Student: Which surface of the target does this antibody Fv cover? The target is a DRBM domain-containing protein from Erysiphe: MGVKQGKLRDLCFRRQWALPKYSVAPCYSGFICTLAVAGQEFSGLWAETDEEAKENAAEKALKDLV

The starting heavy and light chains are: VH: EVKLQESGPGLVAPSQSLSITCTVSGFSLTSYAVNWVRQPPGKGLEWLGMIRTDGSTDYNSALKSRLSISKDNSKSQVFLKMNSLQTDDTARYYCAREKKTDQGRLIDYWGQGTSVTVSS VL: DIELTQSPASLAVSLGQRATISCRASKSLSLFGINFLFWYQQKPGQPPKLLIYLASNRASGVPDRFWGSGSGTDFTLNIHPVEEEDAATYYCQHLYEIPSTFGAGTKLEIK

This is the structural model for those sequences.
């Protein structure tokens, strides 16, 4: 599990939110991931691997959650 | 300055193989994928395939059995090879840089292309 | 493979008027609300030049008179006002799945 995914999980524990749900899809030459957390959806940057795409979605969520 | 330059044989006999080299400058092949596209004279664009930063490839399904794309990161070169040429493989062949964006990929810089004629 | 159908095949537009070019996909190009459709301009003797990425975003250096719209399967490139240097062939392309495909092109002429 990547660093950003771990940080997002820890945030969910602190806020008593359900754990994030990641959805990864193939997209052309790689993957794009969206995740649902705290009643919101976040789409990460496109990445060449599914794990990297999940990490990008977690990064987006961390930046946008207050 | 980002630049791509294709170099190929010009004229090739039917049933022979095509080899084209794309030499790039102003960016690293470890950071950008490269696509190959061809255009028959007076006709539209046909996607041929691509090579990712890690060297993995994907190809046009109709041409897959005849195509091979490879690269040499240290020489800044990408190679297109196509077997069993026929006259309808006559086209201008382009290489183009694939750039990552926040939400996907785009193809931003193209070479000038190299003309290949398949004729006896 | 996803088929992209462009219409019209050609059009002639007076200077200062609007040109509208359609691209229809045989399958939705939308994934997570993002549309993986791209527009290119190609002038004779030149390689294609990227105009619009992800359906509606202008590439660097592309003037405001070019704009893309649409989602899912139906996409449009608009040029308004049309200028003389806009005489070219315009192609759509998807980067939704492997293999990528292009539309057949739309030739724009200035009356």
């Amino acid at each position: 599990m990547g660093v950003k995914q771990g940080k997002l999980r820890d945030l969910c524990f602190r806020r008593q939110w359900a754990l994030p749900k990641y959805s990864v899809a193939p997209c052309y030459s790689g993957f794009i991931c969206t995740l649902a957390v705290a009643g919101q959806e976040f789409s990460g940057l496109w990445a060449e691997t599914d794990e990297e795409a999940k990490e990008n979605a977690a990064e987006k969520a961390l930046k946008d959650l207050v | 300055e980002v630049k791509l330059q294709e170099s190929g044989p010009g004229l090739v006999a039917p049933s022979q193989s095509l080899s084209i080299t794309c030499t790039v400058s102003g960016f690293s092949l470890t950071s950008y994928a490269v696509n190959w596209v061809r255009q028959p004279p007076g006709k539209g664009l046909e996607w041929l395939g691509m090579i990712r930063t890690d060297g993995s490839t994907d190809y046009n399904s109709a041409l897959k059995s005849r195509l091979s794309i490879s690269k040499d990161n240290s020489k800044s070169q990408v190679f297109l090879k196509m077997n069993s040429l026929q006259t309808d493989d006559t086209a201008r062949y382009y290489c183009a840089r694939e750039k990552k964006t926040d939400q996907g990929r785009l193809i931003d810089y193209w070479g000038q292309g190299t003309s290949v004629t398949v004729s006896s | 493979d996803i088929e992209l159908t462009q219409s019209p095949a050609s059009l002639a537009v007076s200077l200062g008027q609007r040109a509208t070019i359609s691209c229809r996909a045989s399958k939705s190009l939308s994934l997570f609300g993002i549309n993986f459709l791209f527009w290119y301009q190609q002038k004779p003797g030149q390689p294609p030049k990227l105009l619009i990425y992800l359906a509606s975003n202008r590439a660097s250096g592309v003037p405001d008179r070019f704009w893309g719209s649409g989602s899912g399967t139906d996409f449009t490139l608009n040029i308004h006002p049309v200028e003389e240097e806009d005489a070219a062939t315009y192609y759509c392309q998807h980067l939704y799945e492997i293999p990528s495909t292009f539309g057949a092109g739309t030739k724009l002429e200035i009356k």

Tutor: It covers a patch of strands and loops. Numbering each chain sequentially, the target's Tyr28 sits between heavy and light. The heavy chain also meets Ser29, Leu45, Trp46 and Glu48, and the light chain Ala25, Cys27, Ile32 and Thr34. Every structure and outcome here is computed, not measured in an assay.

Student: Light Ile98, in CDR-L3, rests against the target's Tyr28. Is tryptophan in its place a predicted improvement on the template, our best design so far?

Tutor: No, a predicted regression. The mutant has no reliable pose, so its contacts are unknown. The indole may be too bulky for the space beside Tyr28.

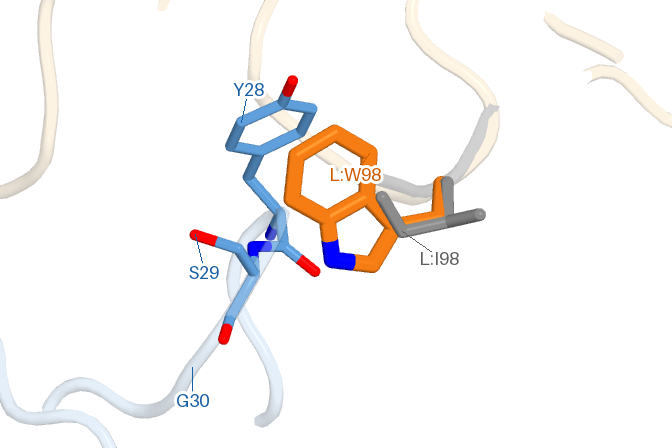
Tryptophan in place of light Ile98, overlaid on the template's pose near Tyr28 and Ser29, with the old side chain gray, the new one orange and target residues blue. The close-ups each come from a single predicted structure, whose polar contacts are dashed; the text follows the consensus of the predictions, so the two can differ.

Student: Light Leu95, in the same loop, also touches the target's Tyr28. Where does phenylalanine in its place stand?

Tutor: Behind the template in predicted binding, with an uncertain pose. A rigid ring perhaps fits less comfortably here than leucine.

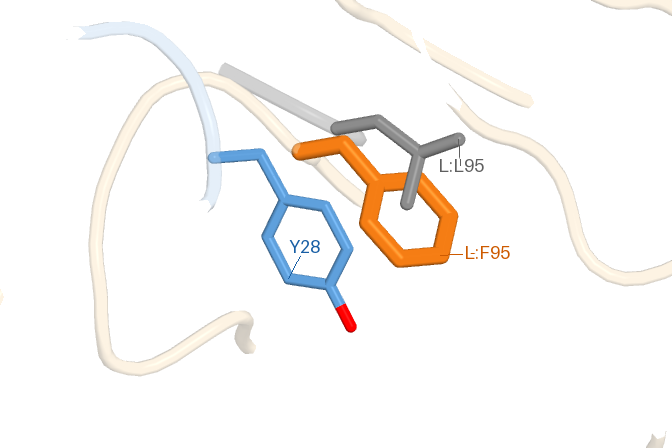
Phenylalanine in place of light Leu95, with the target's Tyr28.

Student: Heavy Arg52, in CDR-H2, hydrogen-bonds to the target's Ser29 backbone and lies against Ser29 and Glu48. Does aspartate in its place make a stronger predicted partner?

Tutor: No, a weaker one, and the model cannot place it confidently. Aspartate cannot donate that hydrogen bond and would probably repel Glu48.

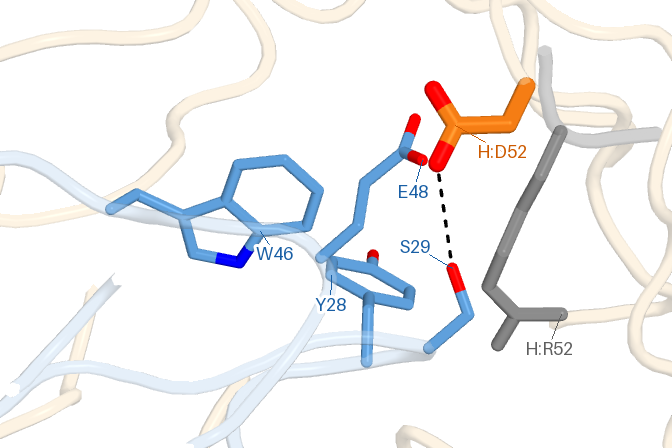
Aspartate in place of heavy Arg52, with the target's Ser29 and Glu48.

Student: Light Phe32, in CDR-L1, covers the target's Ala25, Ile32 and Thr34, while light Tyr96 bonds backbone to backbone with Tyr28. Is tyrosine in place of Phe32, with asparagine in place of Tyr96, a gain or a loss?

Tutor: Seemingly a loss, by the prediction. No trustworthy pose emerges, and either replacement could be responsible.

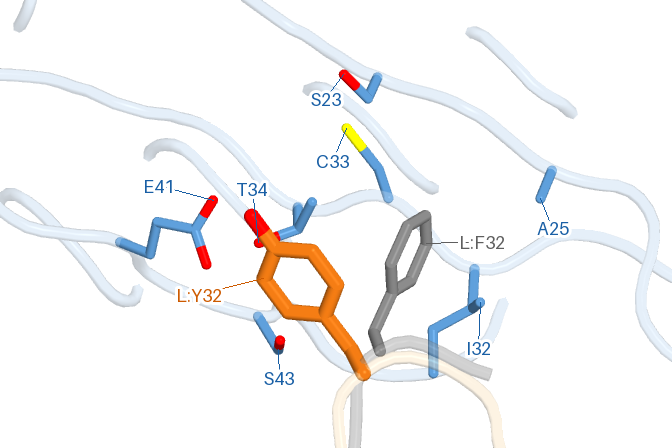
Tyrosine in place of light Phe32, overlaid on the template's pose near the target's Ala25, Ile32 and Thr34.

Student: Heavy Met50, in CDR-H2, leans on the target's Ser29. With glutamate in its place, does the modelled hold change?

Tutor: Yes, it is predicted to loosen, and the pose is unsettled. Burying a charge where a nonpolar side chain sits is plausibly costly.

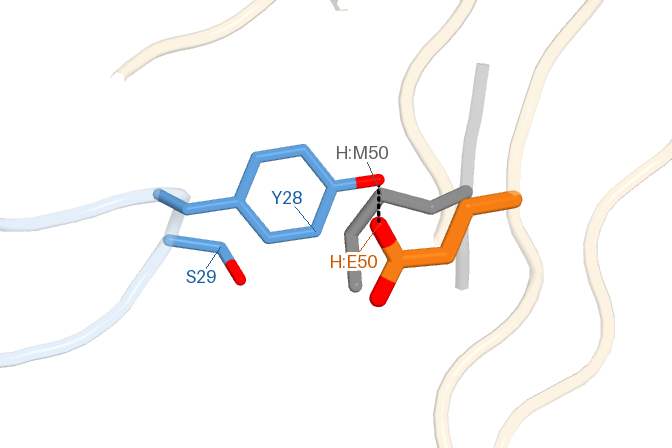
Glutamate in place of heavy Met50, with the target's Tyr28 and Ser29.

Student: Back to light Phe32, over the target's Ala25, Ile32 and Thr34. How does predicted binding shift with isoleucine in its place?

Tutor: It doesn't shift appreciably, so phenylalanine stays. Isoleucine keeps the target's Ile32 and meets Ser43 instead of Ala25 and Thr34. A hydrophobic side chain apparently suffices without a ring.

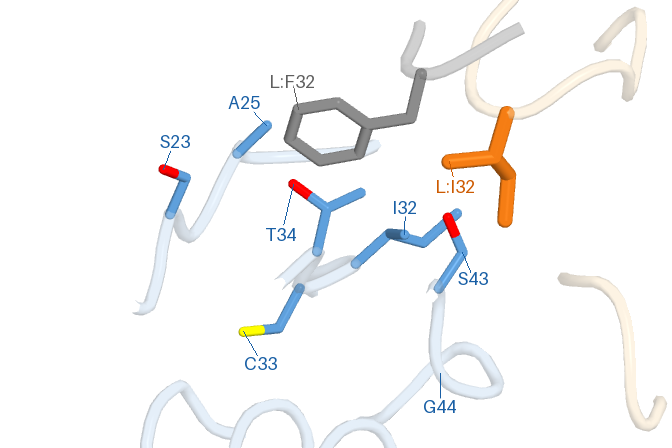
Isoleucine in place of light Phe32, with the target's Ala25, Ile32, Thr34 and Ser43.

Student: Heavy Arg105, in CDR-H3, lies against the target's Trp46. Is proline in its place an improvement?

Tutor: Yes, a predicted improvement, and it becomes the template. Proline touches both Trp46 and Tyr28, suggesting that a compact nonpolar residue suits these rings. The gain comes despite heavy Glu98 now lying near the target's like-charged Glu48.

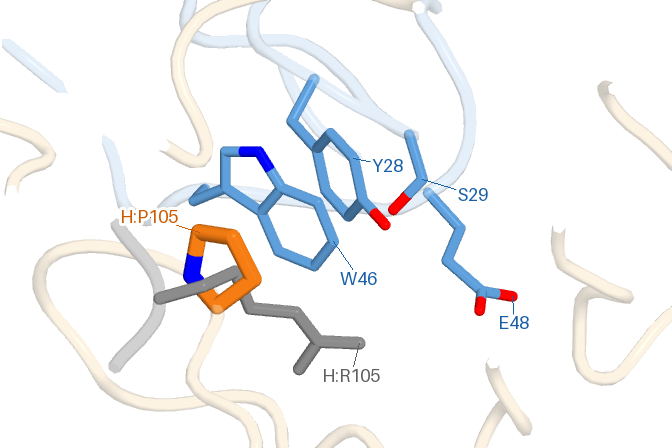
Proline in place of heavy Arg105, with the target's Tyr28 and Trp46.

Student: Heavy Asp102, in CDR-H3, touches the target's Leu45, and light Leu95 touches Tyr28. Where does isoleucine in place of Asp102, with phenylalanine in place of Leu95, stand?

Tutor: Behind the template, as computed. Both new residues keep those partners, but heavy Glu98 stops packing against Tyr28. The phenylalanine already fares worse alone, so the isoleucine's own effect is unknown.

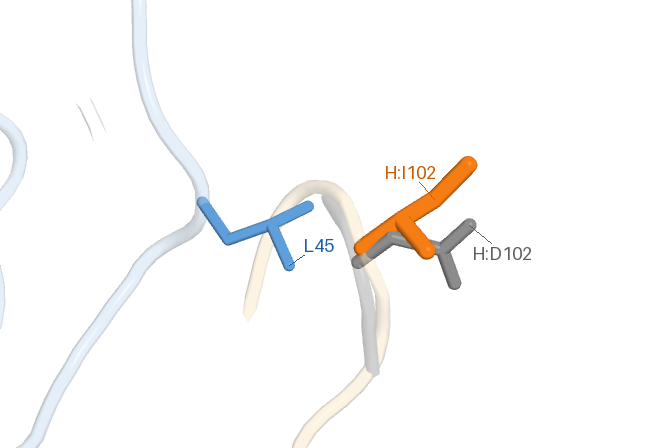
Isoleucine in place of heavy Asp102, with the target's Leu45.

Student: Heavy Asn35, in CDR-H1, hydrogen-bonds to the target's Tyr28. Does arginine in its place make a stronger partner?

Tutor: No, a weaker one is predicted. The hydrogen bond survives and heavy Glu98 is no longer near Glu48, so the contacts don't explain it. A long, charged side chain may be hard to accommodate here.

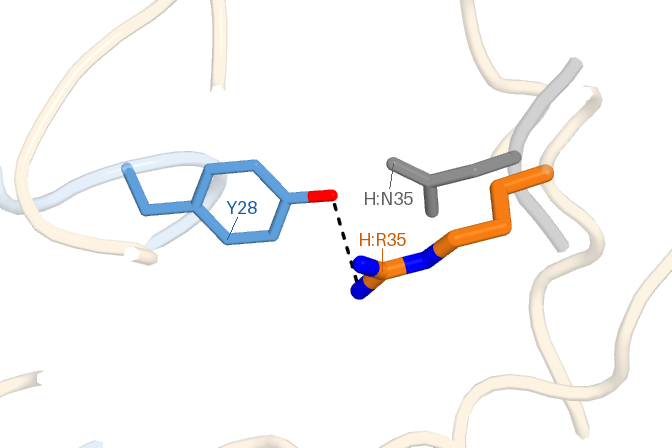
Arginine in place of heavy Asn35, with the target's Tyr28.

Student: Light Phe36, in CDR-L1, touches the target's Cys27 and Ile32, and light Ser100, in CDR-L3, touches Tyr28. Is tyrosine in place of Phe36, with arginine in place of Ser100, a gain or a loss?

Tutor: Seemingly a large loss in predicted binding, with no dependable pose. Arginine might crowd Tyr28, but the two replacements can't be judged separately.

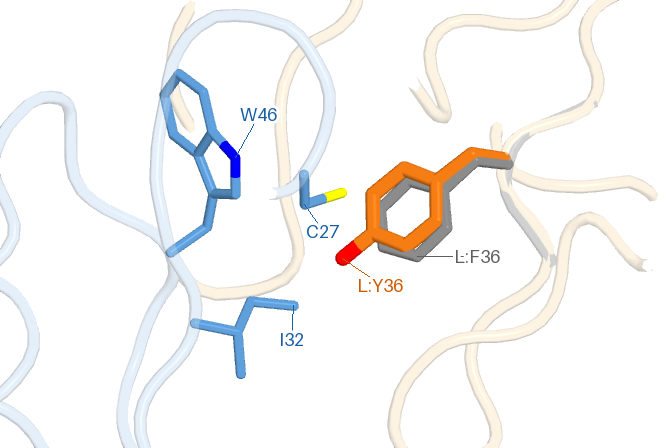
Tyrosine in place of light Phe36, overlaid on the template's pose near the target's Cys27, Ile32 and Trp46.

Student: Heavy Thr101, in CDR-H3, has no consistent contact with the target. With isoleucine in its place, does the hold change?

Tutor: Yes, it is predicted to hold better, and this is the new template. Ile101 forms a main-chain hydrogen bond with the backbone of the target's Trp46, so its side chain probably helps by settling the loop. Meanwhile, heavy Asp54 comes near Glu48, and light Phe36 leaves the target's Ile32.

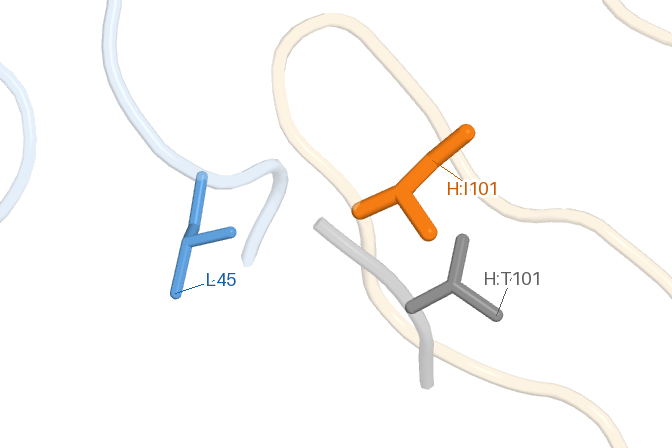
Isoleucine in place of heavy Thr101, with the target's Leu45.

Student: Heavy Asn35 still hydrogen-bonds to the target's Tyr28. How does predicted binding shift with lysine in its place?

Tutor: It shifts downward. Lysine only grazes Tyr28, and heavy Glu98 loses its hydrogen bond to Ser29, though heavy Asp54 is no longer near Glu48. As with arginine, length and positive charge seem unwelcome.

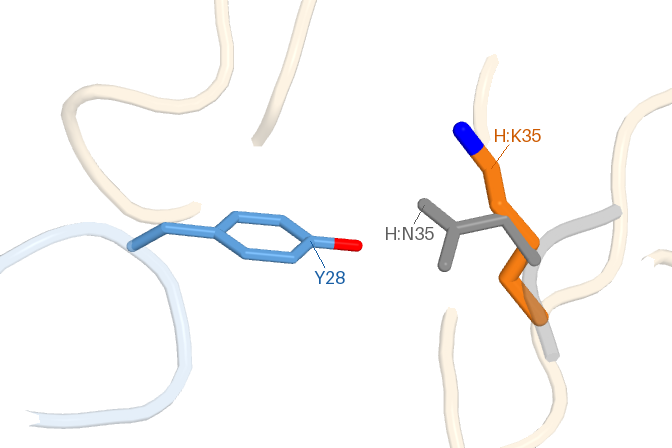
Lysine in place of heavy Asn35, with the target's Tyr28.

Student: Light Phe36 now touches just the target's Cys27. Is glutamine in its place an improvement?

Tutor: Yes, a large predicted improvement, and it joins the template. Glutamine keeps the Cys27 contact. Heavy Gln103 gains packing against Ser43 and light Phe32 reaches Val24, while light Leu31 leaves Ala25. Perhaps the slimmer, flexible side chain lets neighbouring loops settle against the target.

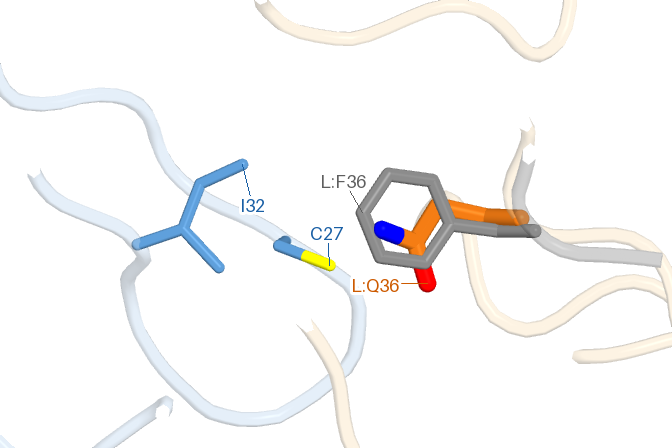
Glutamine in place of light Phe36, with the target's Cys27 and Ile32.

Student: Heavy Gln103, in CDR-H3, touches and hydrogen-bonds to the target's Ser43, and pairs its backbone with Gly44. Where does isoleucine in its place stand?

Tutor: Behind the template in the prediction. The packing and backbone pairing remain, but the Ser43 hydrogen bond goes, which likely matters. Heavy Lys100 also leaves Glu48, and a new salt bridge from heavy Asp102 to the target's Lys60 doesn't make up the difference.

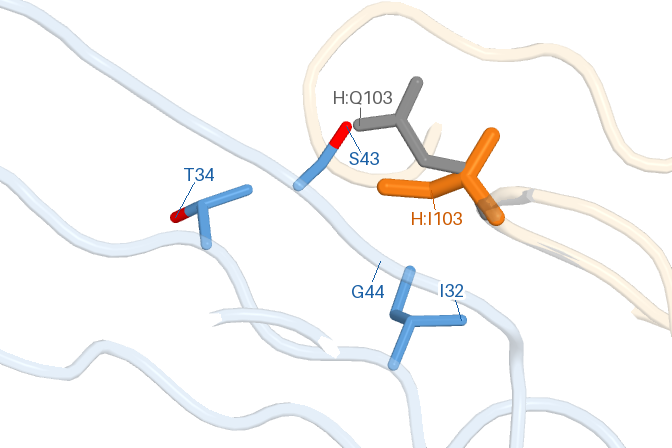
Isoleucine in place of heavy Gln103, with the target's Ser43 and Gly44.

Student: Light Tyr96, in CDR-L3, has that backbone bond with the target's Tyr28. Does phenylalanine in its place make a stronger partner?

Tutor: No, a roughly equivalent one is predicted, so tyrosine stays. The backbone bond persists, and the hydroxyl appears dispensable.

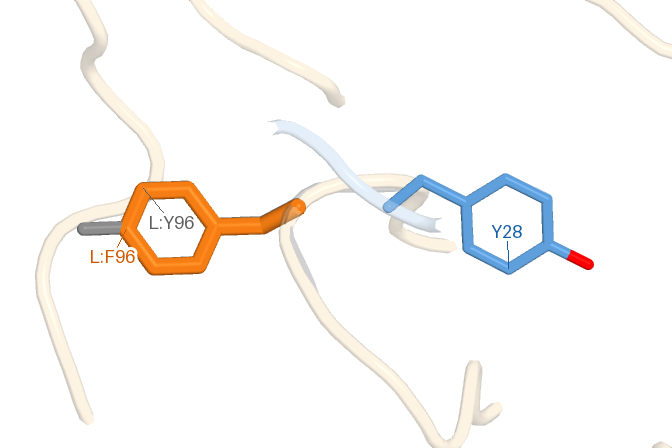
Phenylalanine in place of light Tyr96, with the target's Tyr28.

Student: Heavy Asn35 hydrogen-bonds to the target's Tyr28, and heavy Pro105 touches Tyr28 and Trp46. Is valine in place of each a gain or a loss?

Tutor: Seemingly a gain in predicted binding, and both are kept. Val105 retains both rings, while Val35 hardly reaches Tyr28. Heavy Glu98 now hydrogen-bonds to Tyr28 instead of Ser29 and is clear of Glu48. Heavy Asp102 meets Gly44 and forms a salt bridge with Lys60, while heavy Lys100 leaves Glu48. Glu98 may be taking over the asparagine's job, but neither valine can be credited alone.

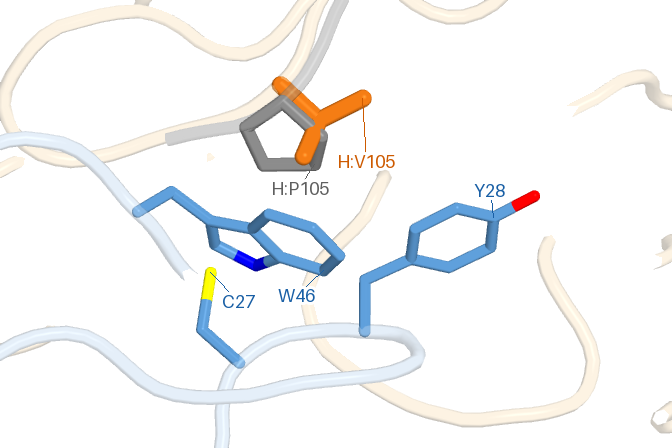
Valine in place of heavy Pro105, with the target's Tyr28 and Trp46.

Student: Which design is best overall?

Tutor: That one, with heavy Val35, Ile101 and Val105 and light Gln36. It has a confidently modelled interface and is predicted to bind far better than the start: VH: EVKLQESGPGLVAPSQSLSITCTVSGFSLTSYAVVWVRQPPGKGLEWLGMIRTDGSTDYNSALKSRLSISKDNSKSQVFLKMNSLQTDDTARYYCAREKKIDQGVLIDYWGQGTSVTVSS VL: DIELTQSPASLAVSLGQRATISCRASKSLSLFGINQLFWYQQKPGQPPKLLIYLASNRASGVPDRFWGSGSGTDFTLNIHPVEEEDAATYYCQHLYEIPSTFGAGTKLEIK

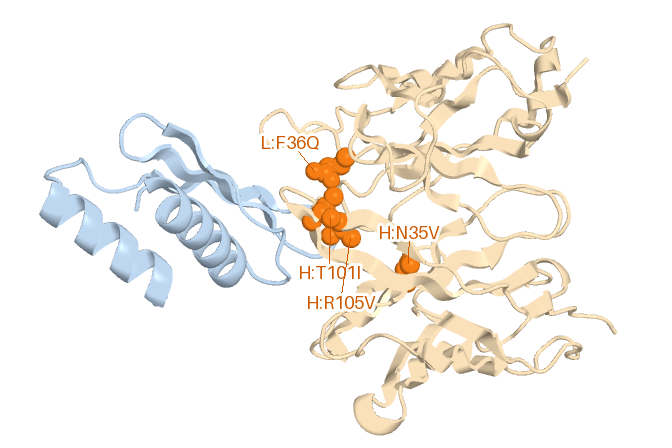
The final complex, with the target pale blue, the binder pale orange and side chains that differ from the start as orange spheres.

Student: What does this target want from a binder?

Tutor: The predictions favor a close fit around its Tyr28: packing from light Leu95, Ile98 and Ser100, a backbone bond from light 96, and hydrogen bonds from heavy Trp47 and Glu98. They favor a compact nonpolar residue at heavy 105, against Tyr28 and Trp46. Along the target's Ser43 to Trp46, they favor backbone pairing through heavy Ile101 and Gln103, with the latter's polar side chain at Ser43.

Heavy Met50 and Arg52 suit the target's Ser29, with Arg52 and Thr53 engaging Glu48. On the light chain, position 32 appears to suit a hydrophobic side chain over the target's strands, and 36 prefers glutamine to phenylalanine beside Cys27. The predictions disfavor larger aromatics at light 95 and 98, acids at heavy 50 and 52, and long, positively charged side chains at heavy 35.